A protein surface that mixes greasy and charged side chains asks two things of a binder at once: cover the hydrocarbon, and leave the charges with either a partner or access to water. The site here, on a DUF4878 domain-containing protein from Enterobacterales, is such a surface. It is mostly helical, with methionines and valines set among lysines, aspartates and glutamines.

The target sequence is MKKRVSVAMLLIGGILLSGCGEKEPGEVAKDFYLAVEKKDVDKAYGMLYLNDADLNKEMQVKGKLQMIIGESSKSISARGGTKNVEIGEVTMGESTAKVALHVTFKNGTDKNERFNLRQKDKEWKVLLR

The starting design, a 93-residue minibinder, is GELSEEERQEFRYYLGYKMAMMDDMLYEDDPELAEDEEYKAAVAETNAELEAYIELAKQGMTEEEMQEIRAAADAAFQRVEEIRRAARERARQ

Modelled complex:
Amino acid sequence: MKKRVSVAMLLIGGILLSGCGEKEPGEVAKDFYLAVEKKDVDKAYGMLYLNDADLNKEMQVKGKLQMIIGESSKSISARGGTKNVEIGEVTMGESTAKVALHVTFKNGTDKNERFNLRQKDKEWKVLLR
Amino acid sequence: GELSEEERQEFRYYLGYKMAMMDDMLYEDDPELAEDEEYKAAVAETNAELEAYIELAKQGMTEEEMQEIRAAADAAFQRVEEIRRAARERARQ
């Protein structure tokens, strides 16, 4: 017990410091941007806020994601590729959040990508609209 | 040649996007236009057609077959837009 308390405390502390295992809205937005950048439709889809009606429209929602991925990929390629993604301003509401990501590109340009998020079952999810 | 599963998946997403576009149009229309029976029926019929194409694309499909279905899907969407314009004209009278 005591020999492993330091290691277990670090591991437990790390997990506990992450709260209940839920990611902060800034982290969710960044992970979503990276999933889109990697063209991972299934991962991006799993991060969306889906109401009950959306659950019967999986192909429609994934179709929108594929279009967003295509547009994003074209923009990123035109700028030489992503250099860095930083979490910028995060504005919190009761169960909503707005996140600005500061993205820098290899061609020396940058831009702010804005995301709206809503909480469902204590998890932050990305709104497409 | 035969499309890969990945290519068929991308095509199913394309068809899904067409359905989403029609649903968004109907949702955003003024209530009078959105409740036009001919327009609502055209959207429903076209969505059913697109769903059938999605099911076909779960099976083997050649590139030529995909292009034929894509053209049919685009034409069906254009017909819905024409019916929508006619419904809008009726609503203005």

Every structure and outcome here is computed, and none has been checked by experiment.

The binder works mainly through its first helix. Its Y13 lies against the target's V41, M59, K62 and Q66, its Y17 covers G63, K64 and M67, and its M19 and A20 meet Q60. In the following loop, binder residues D23 and D24 form salt bridges with the target's K57 and K64. Each mutant makes one replacement in the reference, meaning the best design so far.

With Y39L in place, the binder is predicted to roughly match the reference. Position 39 is in the binder's third helix, where neither tyrosine nor leucine keeps steady contact with the target. The salt bridge from binder D24 to target K64 disappears at no apparent cost, and the starting design remains the reference.

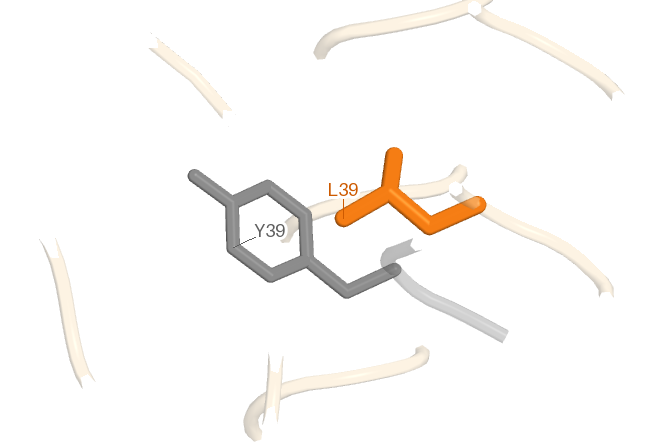
Y39L, with no target residue near enough to draw; close-ups show the old side chain in gray, the new one in orange and target residues in blue. Here and below, any dashes link polar atoms that lie close in one sampled model; the text counts only contacts that most of the models share.

A20V leaves the design a far weaker predicted binder. The alanine, in the first helix, sits against the target's Q60 and K64, and with valine there the model cannot place the binder with confidence. Valine branches right beside the backbone, which probably suits neither the helix nor this close approach.

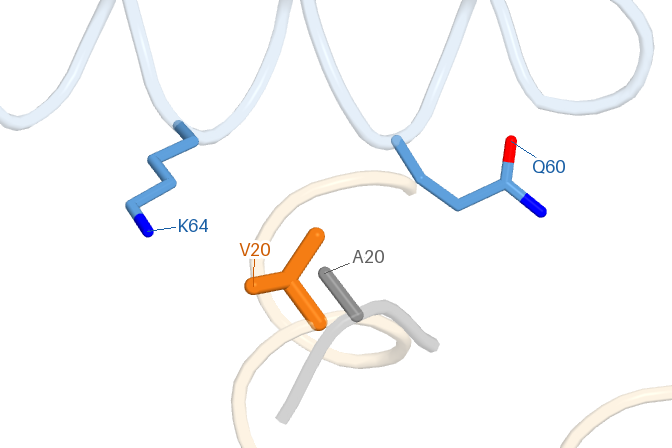
A20V beside target residues Q60 and K64.

Compared with the reference, the binder carrying G16F shows a loss of predicted affinity. This glycine in the first helix only grazes the target's M59 and Q60, and phenylalanine yields no reliable bound structure. A glycine with few contacts can look like a gap to fill, but it may be what lets the helix lie so close.

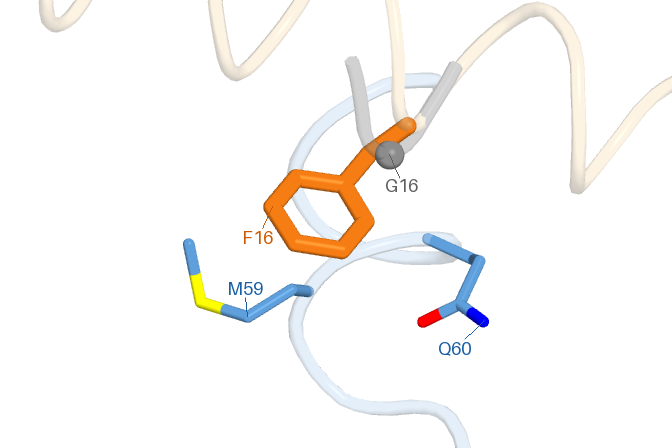
G16F with the target's M59 and Q60.

With Y17G in place, the binder outperforms the reference in the prediction. The tyrosine lay across the target's G63, K64 and M67, which glycine merely brushes. Binder A20 loses contact with K64, while binder M21 now settles against M67. Removing the ring plausibly lets the helix reseat and brings the flexible, nonpolar methionines together. Y17G is carried forward.

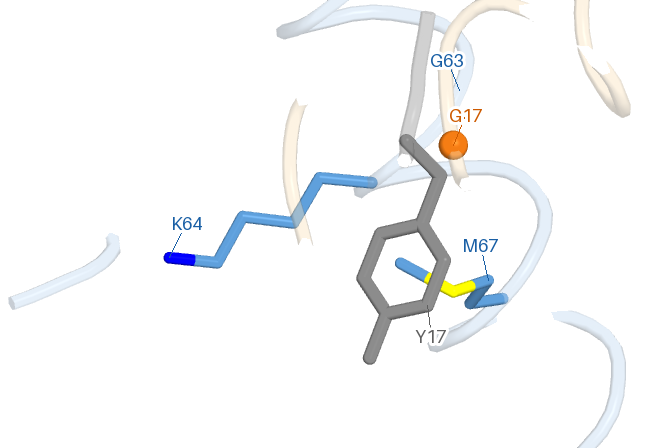
Y17G facing G63, K64 and M67 of the target.

Q9K makes the design a stronger predicted binder. The glutamine, early in the first helix, hardly reaches the target's D42, whereas the longer, positively charged lysine forms a salt bridge with it. Binder Y13 also gains a hydrogen bond to target K62, so the benefit may extend beyond the charge pair. Q9K joins Y17G in the reference.

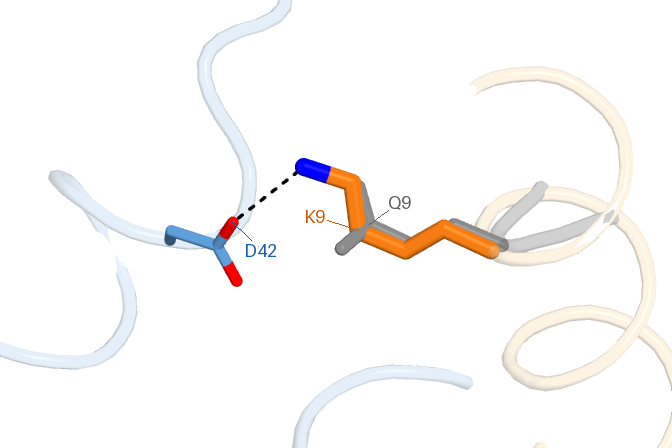
Q9K next to the target's D42.

Against this reference, the binder carrying Y13I loses predicted affinity. Tyrosine spans the target's V41, M59, K62 and Q66 and hydrogen-bonds to D42 and K62; isoleucine keeps only a nonpolar contact with K62. The backbone hydrogen bond between binder E10 and target Q66 also goes, and binder K9 ends up near the like charge of K62. A short aliphatic side chain appears to lack both the reach and the polar tip this spot uses.

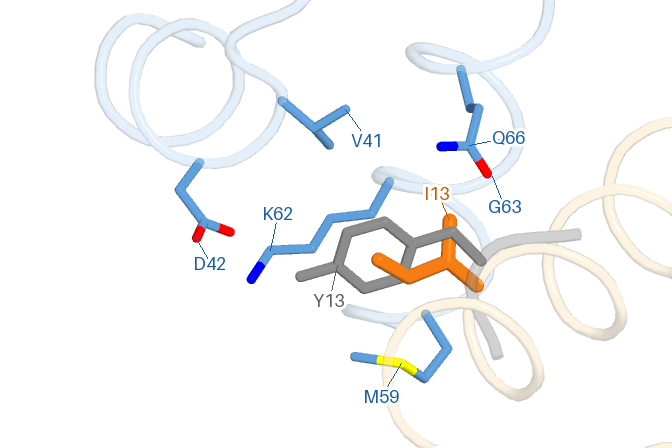
Y13I among target residues V41, D42, M59, K62, G63 and Q66.

With D23M in place, the binder is expected to underperform the reference. The loop aspartate pairs with the target's K57, while methionine has no charge to offer and only skims Q60. The hydrogen bond from binder Y13 to target K62 is lost too. An acid seems the better partner for this exposed edge of the site.

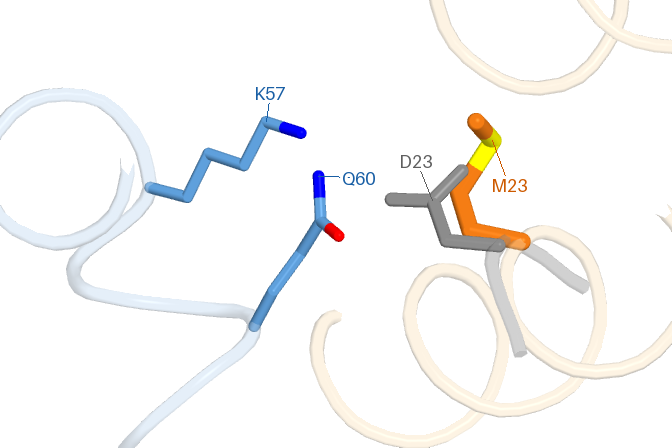
D23M with the target's K57 and Q60.

R12M leaves an about equally good binder in the prediction. Arginine and methionine alike make only glancing contact with the target's M59 from the first helix, which suggests that the charge here contributes little. The reference keeps its arginine.

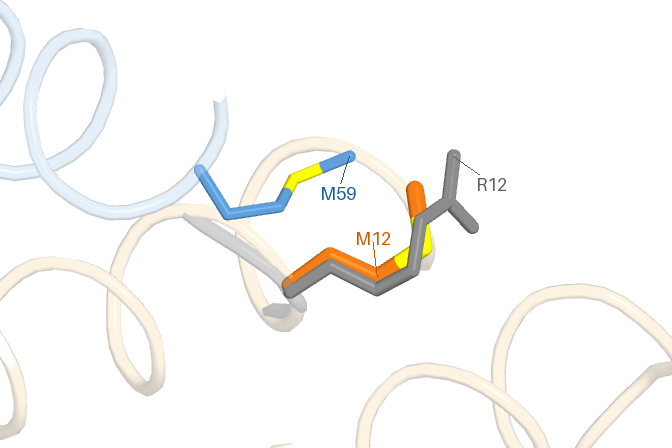
R12M near target residue M59.

Relative to the reference, the binder carrying M19T shows a large drop in predicted affinity. Methionine reaches from the first helix to lie along the target's Q60, and with threonine no dependable binding arrangement emerges. Threonine is shorter, more polar and less comfortable in a helix, and any of these could be responsible.

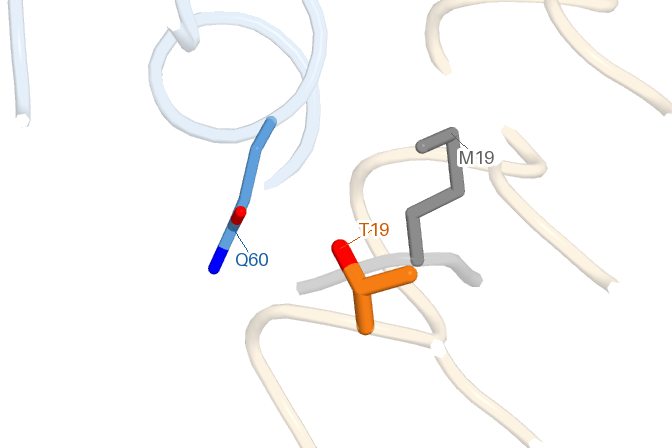
M19T beside the target's Q60.

With Y13F in place, the binder falls far short of the reference in the model. Phenylalanine lacks only the hydroxyl of the tyrosine, which hydrogen-bonds to the target's D42 and K62, yet the complex is no longer confidently predicted. That points to the polar tip as important, though the contacts do not explain why isoleucine, which also lacks it, suffers less.

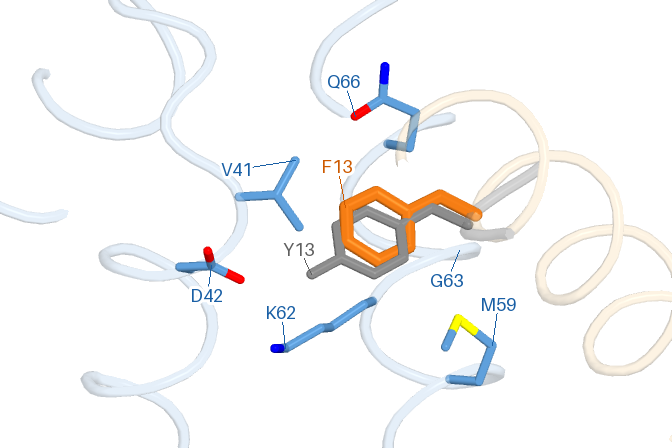
Y13F surrounded by the target's V41, D42, M59, K62, G63 and Q66.

G16P leaves a much weaker predicted binder. Glycine passes lightly over the target's M59, Q60 and G63, while the proline version has no well-defined position on the target. Proline adds bulk and cannot donate the backbone hydrogen bond a helix needs. Together with G16F, this suggests a spot best left without a side chain.

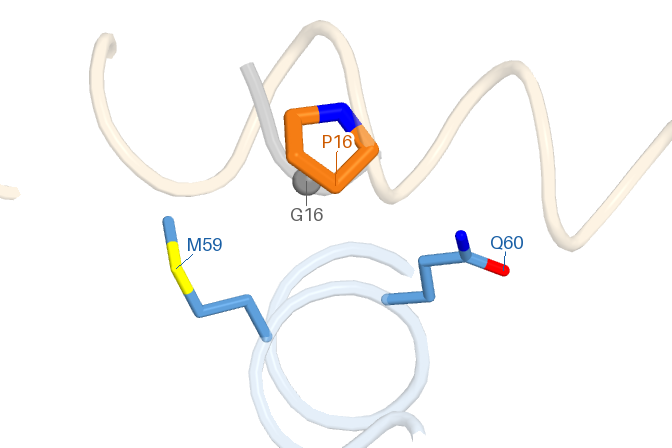
G16P opposite target residues M59 and Q60.

Compared with the reference, the binder carrying G17V suffers a large loss of predicted affinity. Glycine skirts the target's M59, G63, K64 and M67, and with valine the docking becomes uncertain. Valine is much smaller than the original tyrosine, which did dock, so branching close to the backbone is a likelier problem than overall size.

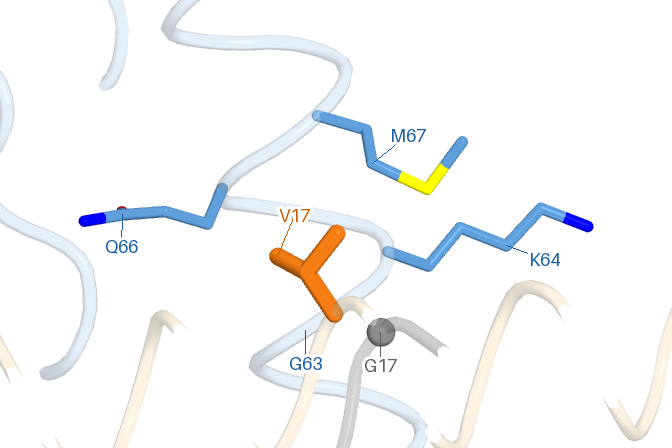
G17V with G63, K64, Q66 and M67 of the target.

With G17Y in place, restoring the original residue, the binder is predicted to underperform the reference. The ring again covers the target's G63, K64 and M67, but binder M21 loses M67 and binder Y13 loses its hydrogen bond to K62. More contact at one position apparently comes at the expense of its neighbors, so glycine stays.

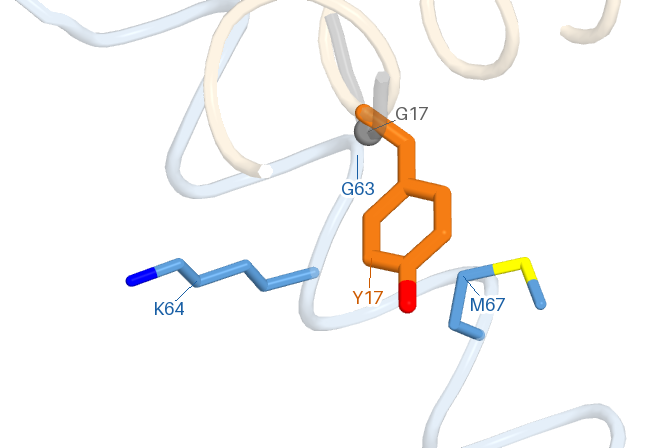
G17Y against the target's G63, K64 and M67.

Y14L makes the design a weaker predicted binder. Either side chain, on the first helix, is only marginally in touch with the target's Q66, so the direct contacts explain little. The neighboring Y13 does lose its hydrogen bond to target K62, hinting that Y14 helps to position it.

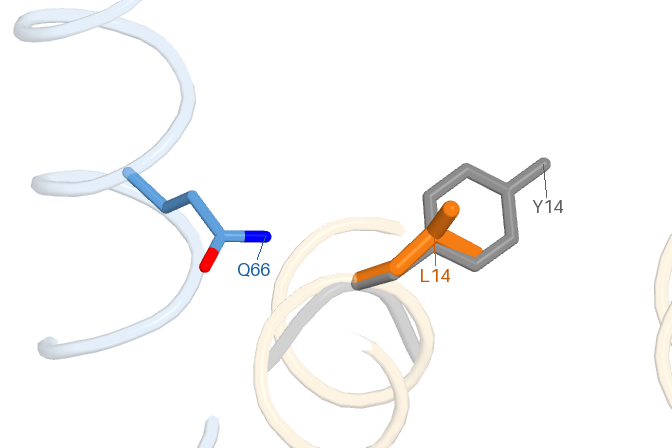
Y14L near the target's Q66.

Relative to the reference, the binder carrying D24P gains predicted affinity. The aspartate forms a salt bridge with the target's K64, and proline has no lasting contact with the target at all, so the contacts at this position do not account for the gain. Proline restricts the backbone, and in this loop it may favor a useful shape that outweighs an exposed charge pair. D24P enters the reference alongside Q9K and Y17G.

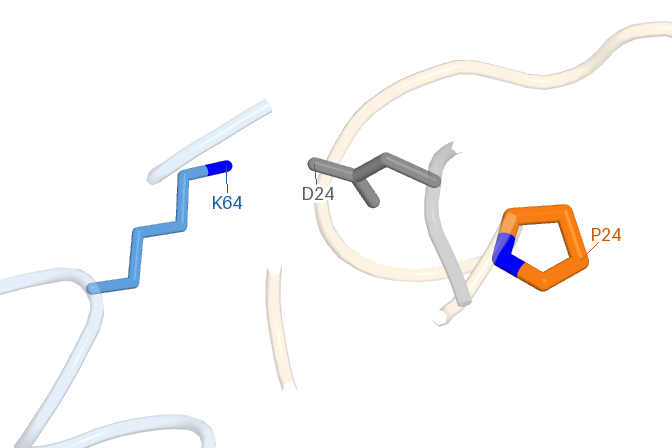
D24P with target residue K64.

With A20F in place, the binder trails the new reference in the prediction. Alanine contacts the target's Q60, and phenylalanine extends to K64 as well. Binder L26 picks up the target's A53, D54 and K57, but binder Y13 loses its close fit against D42. The ring seems to shift the binder rather than fill a vacancy, and as with valine, a larger side chain does not pay.

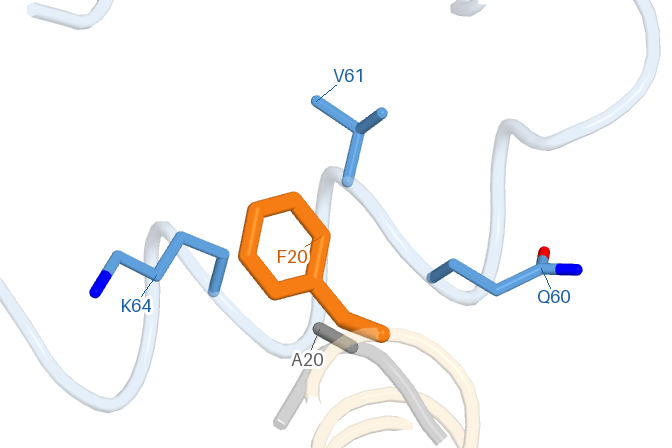
A20F among the target's Q60, V61 and K64.

R12P leaves the design a far weaker predicted binder. Proline grazes the target's M59 just as arginine does, but binder E10 loses its backbone hydrogen bond to Q66, and binder Y13 no longer rests against D42. Since methionine is tolerated here, the likely cause is proline distorting the helix right beside Y13.

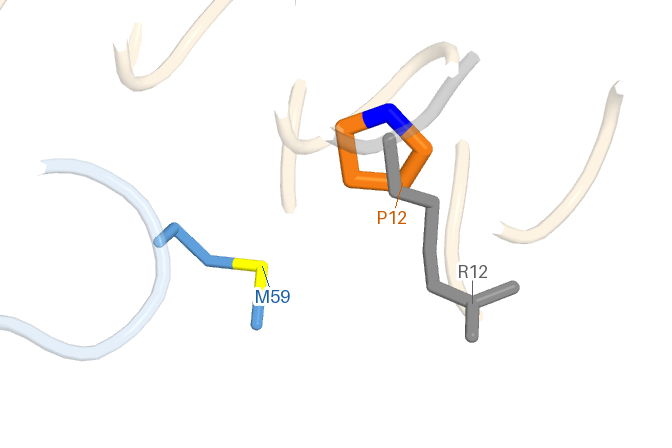
R12P next to the target's M59.

Compared with the current reference, the binder carrying Y39L shows a loss of predicted affinity, although the same replacement was about neutral in the starting design. Position 39 still makes no steady contact with the target, yet binder Y13 loses its snug contact with D42. The effect is presumably indirect, and the contacts leave its route unclear.

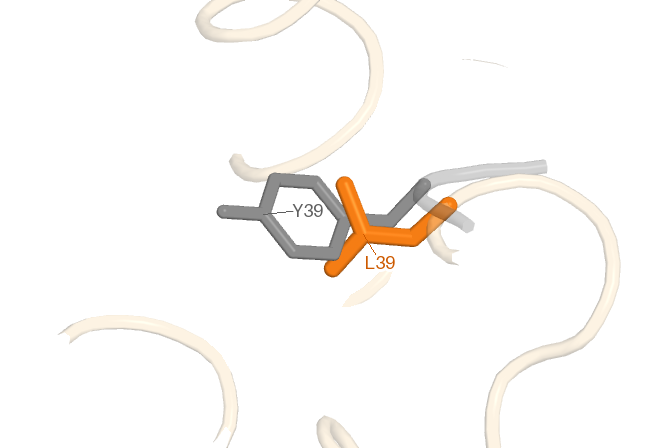
Y39L, with no target residue close enough to be shown.

With Y13F in place on this reference, the binder is again predicted to do worse, though less severely than before. This time the ring stays against the target's V41, M59, K62 and Q66, while the hydrogen bonds to D42 and K62 and the close fit against D42 vanish. That is clearer evidence that the hydroxyl adds something the ring cannot supply.

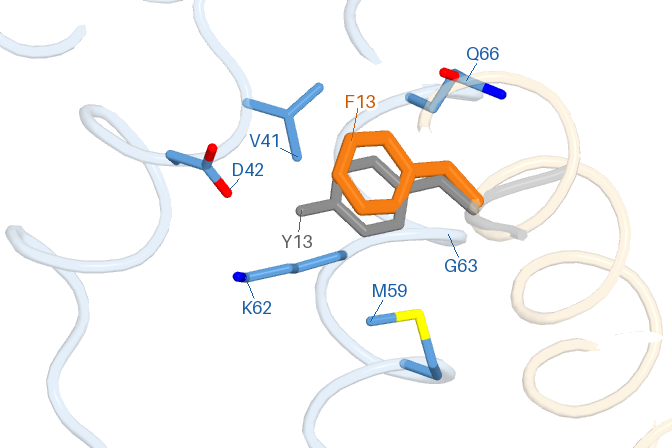
Y13F with target residues V41, D42, M59, K62, G63 and Q66.

The best design overall carries Q9K, Y17G and D24P. It is predicted to bind far better than the starting design, with a confidently modelled interface.

Its sequence is GELSEEERKEFRYYLGGKMAMMDPMLYEDDPELAEDEEYKAAVAETNAELEAYIELAKQGMTEEEMQEIRAAADAAFQRVEEIRRAARERARQ

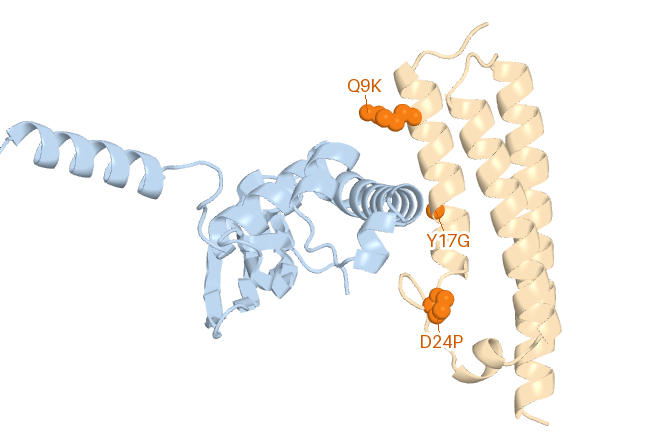
The final complex, with the target in pale blue, the binder in pale orange and side chains that differ from the start as orange spheres.

For this target, the predictions favor a closely seated helix anchored by tyrosine at binder position 13, its ring against V41, M59, K62 and Q66 and its hydroxyl bonding to D42 and K62. They favor complementary charges at either end, with lysine at 9 for the target's D42 and aspartate at 23 for K57. Between these, the preferred binder residues are glycine at 16 and 17, alanine at 20 and a long, flexible methionine at 19 against Q60.

The modelled interface also uses binder M21 against M67, I54 against M59, L26 against Q60 and V61, and backbone hydrogen bonds from E10 to Q66 and from L26 to K64, though none of these binder positions was varied. Proline is favored in the loop at 24, even at the price of a salt bridge, and the tyrosines at 14 and 39 are best kept despite their little or no direct contact. The predictions argue against proline within the first helix, bulky or branched side chains at 16, 17 and 20, threonine at 19, and giving up either the charge at 23 or the hydroxyl at 13.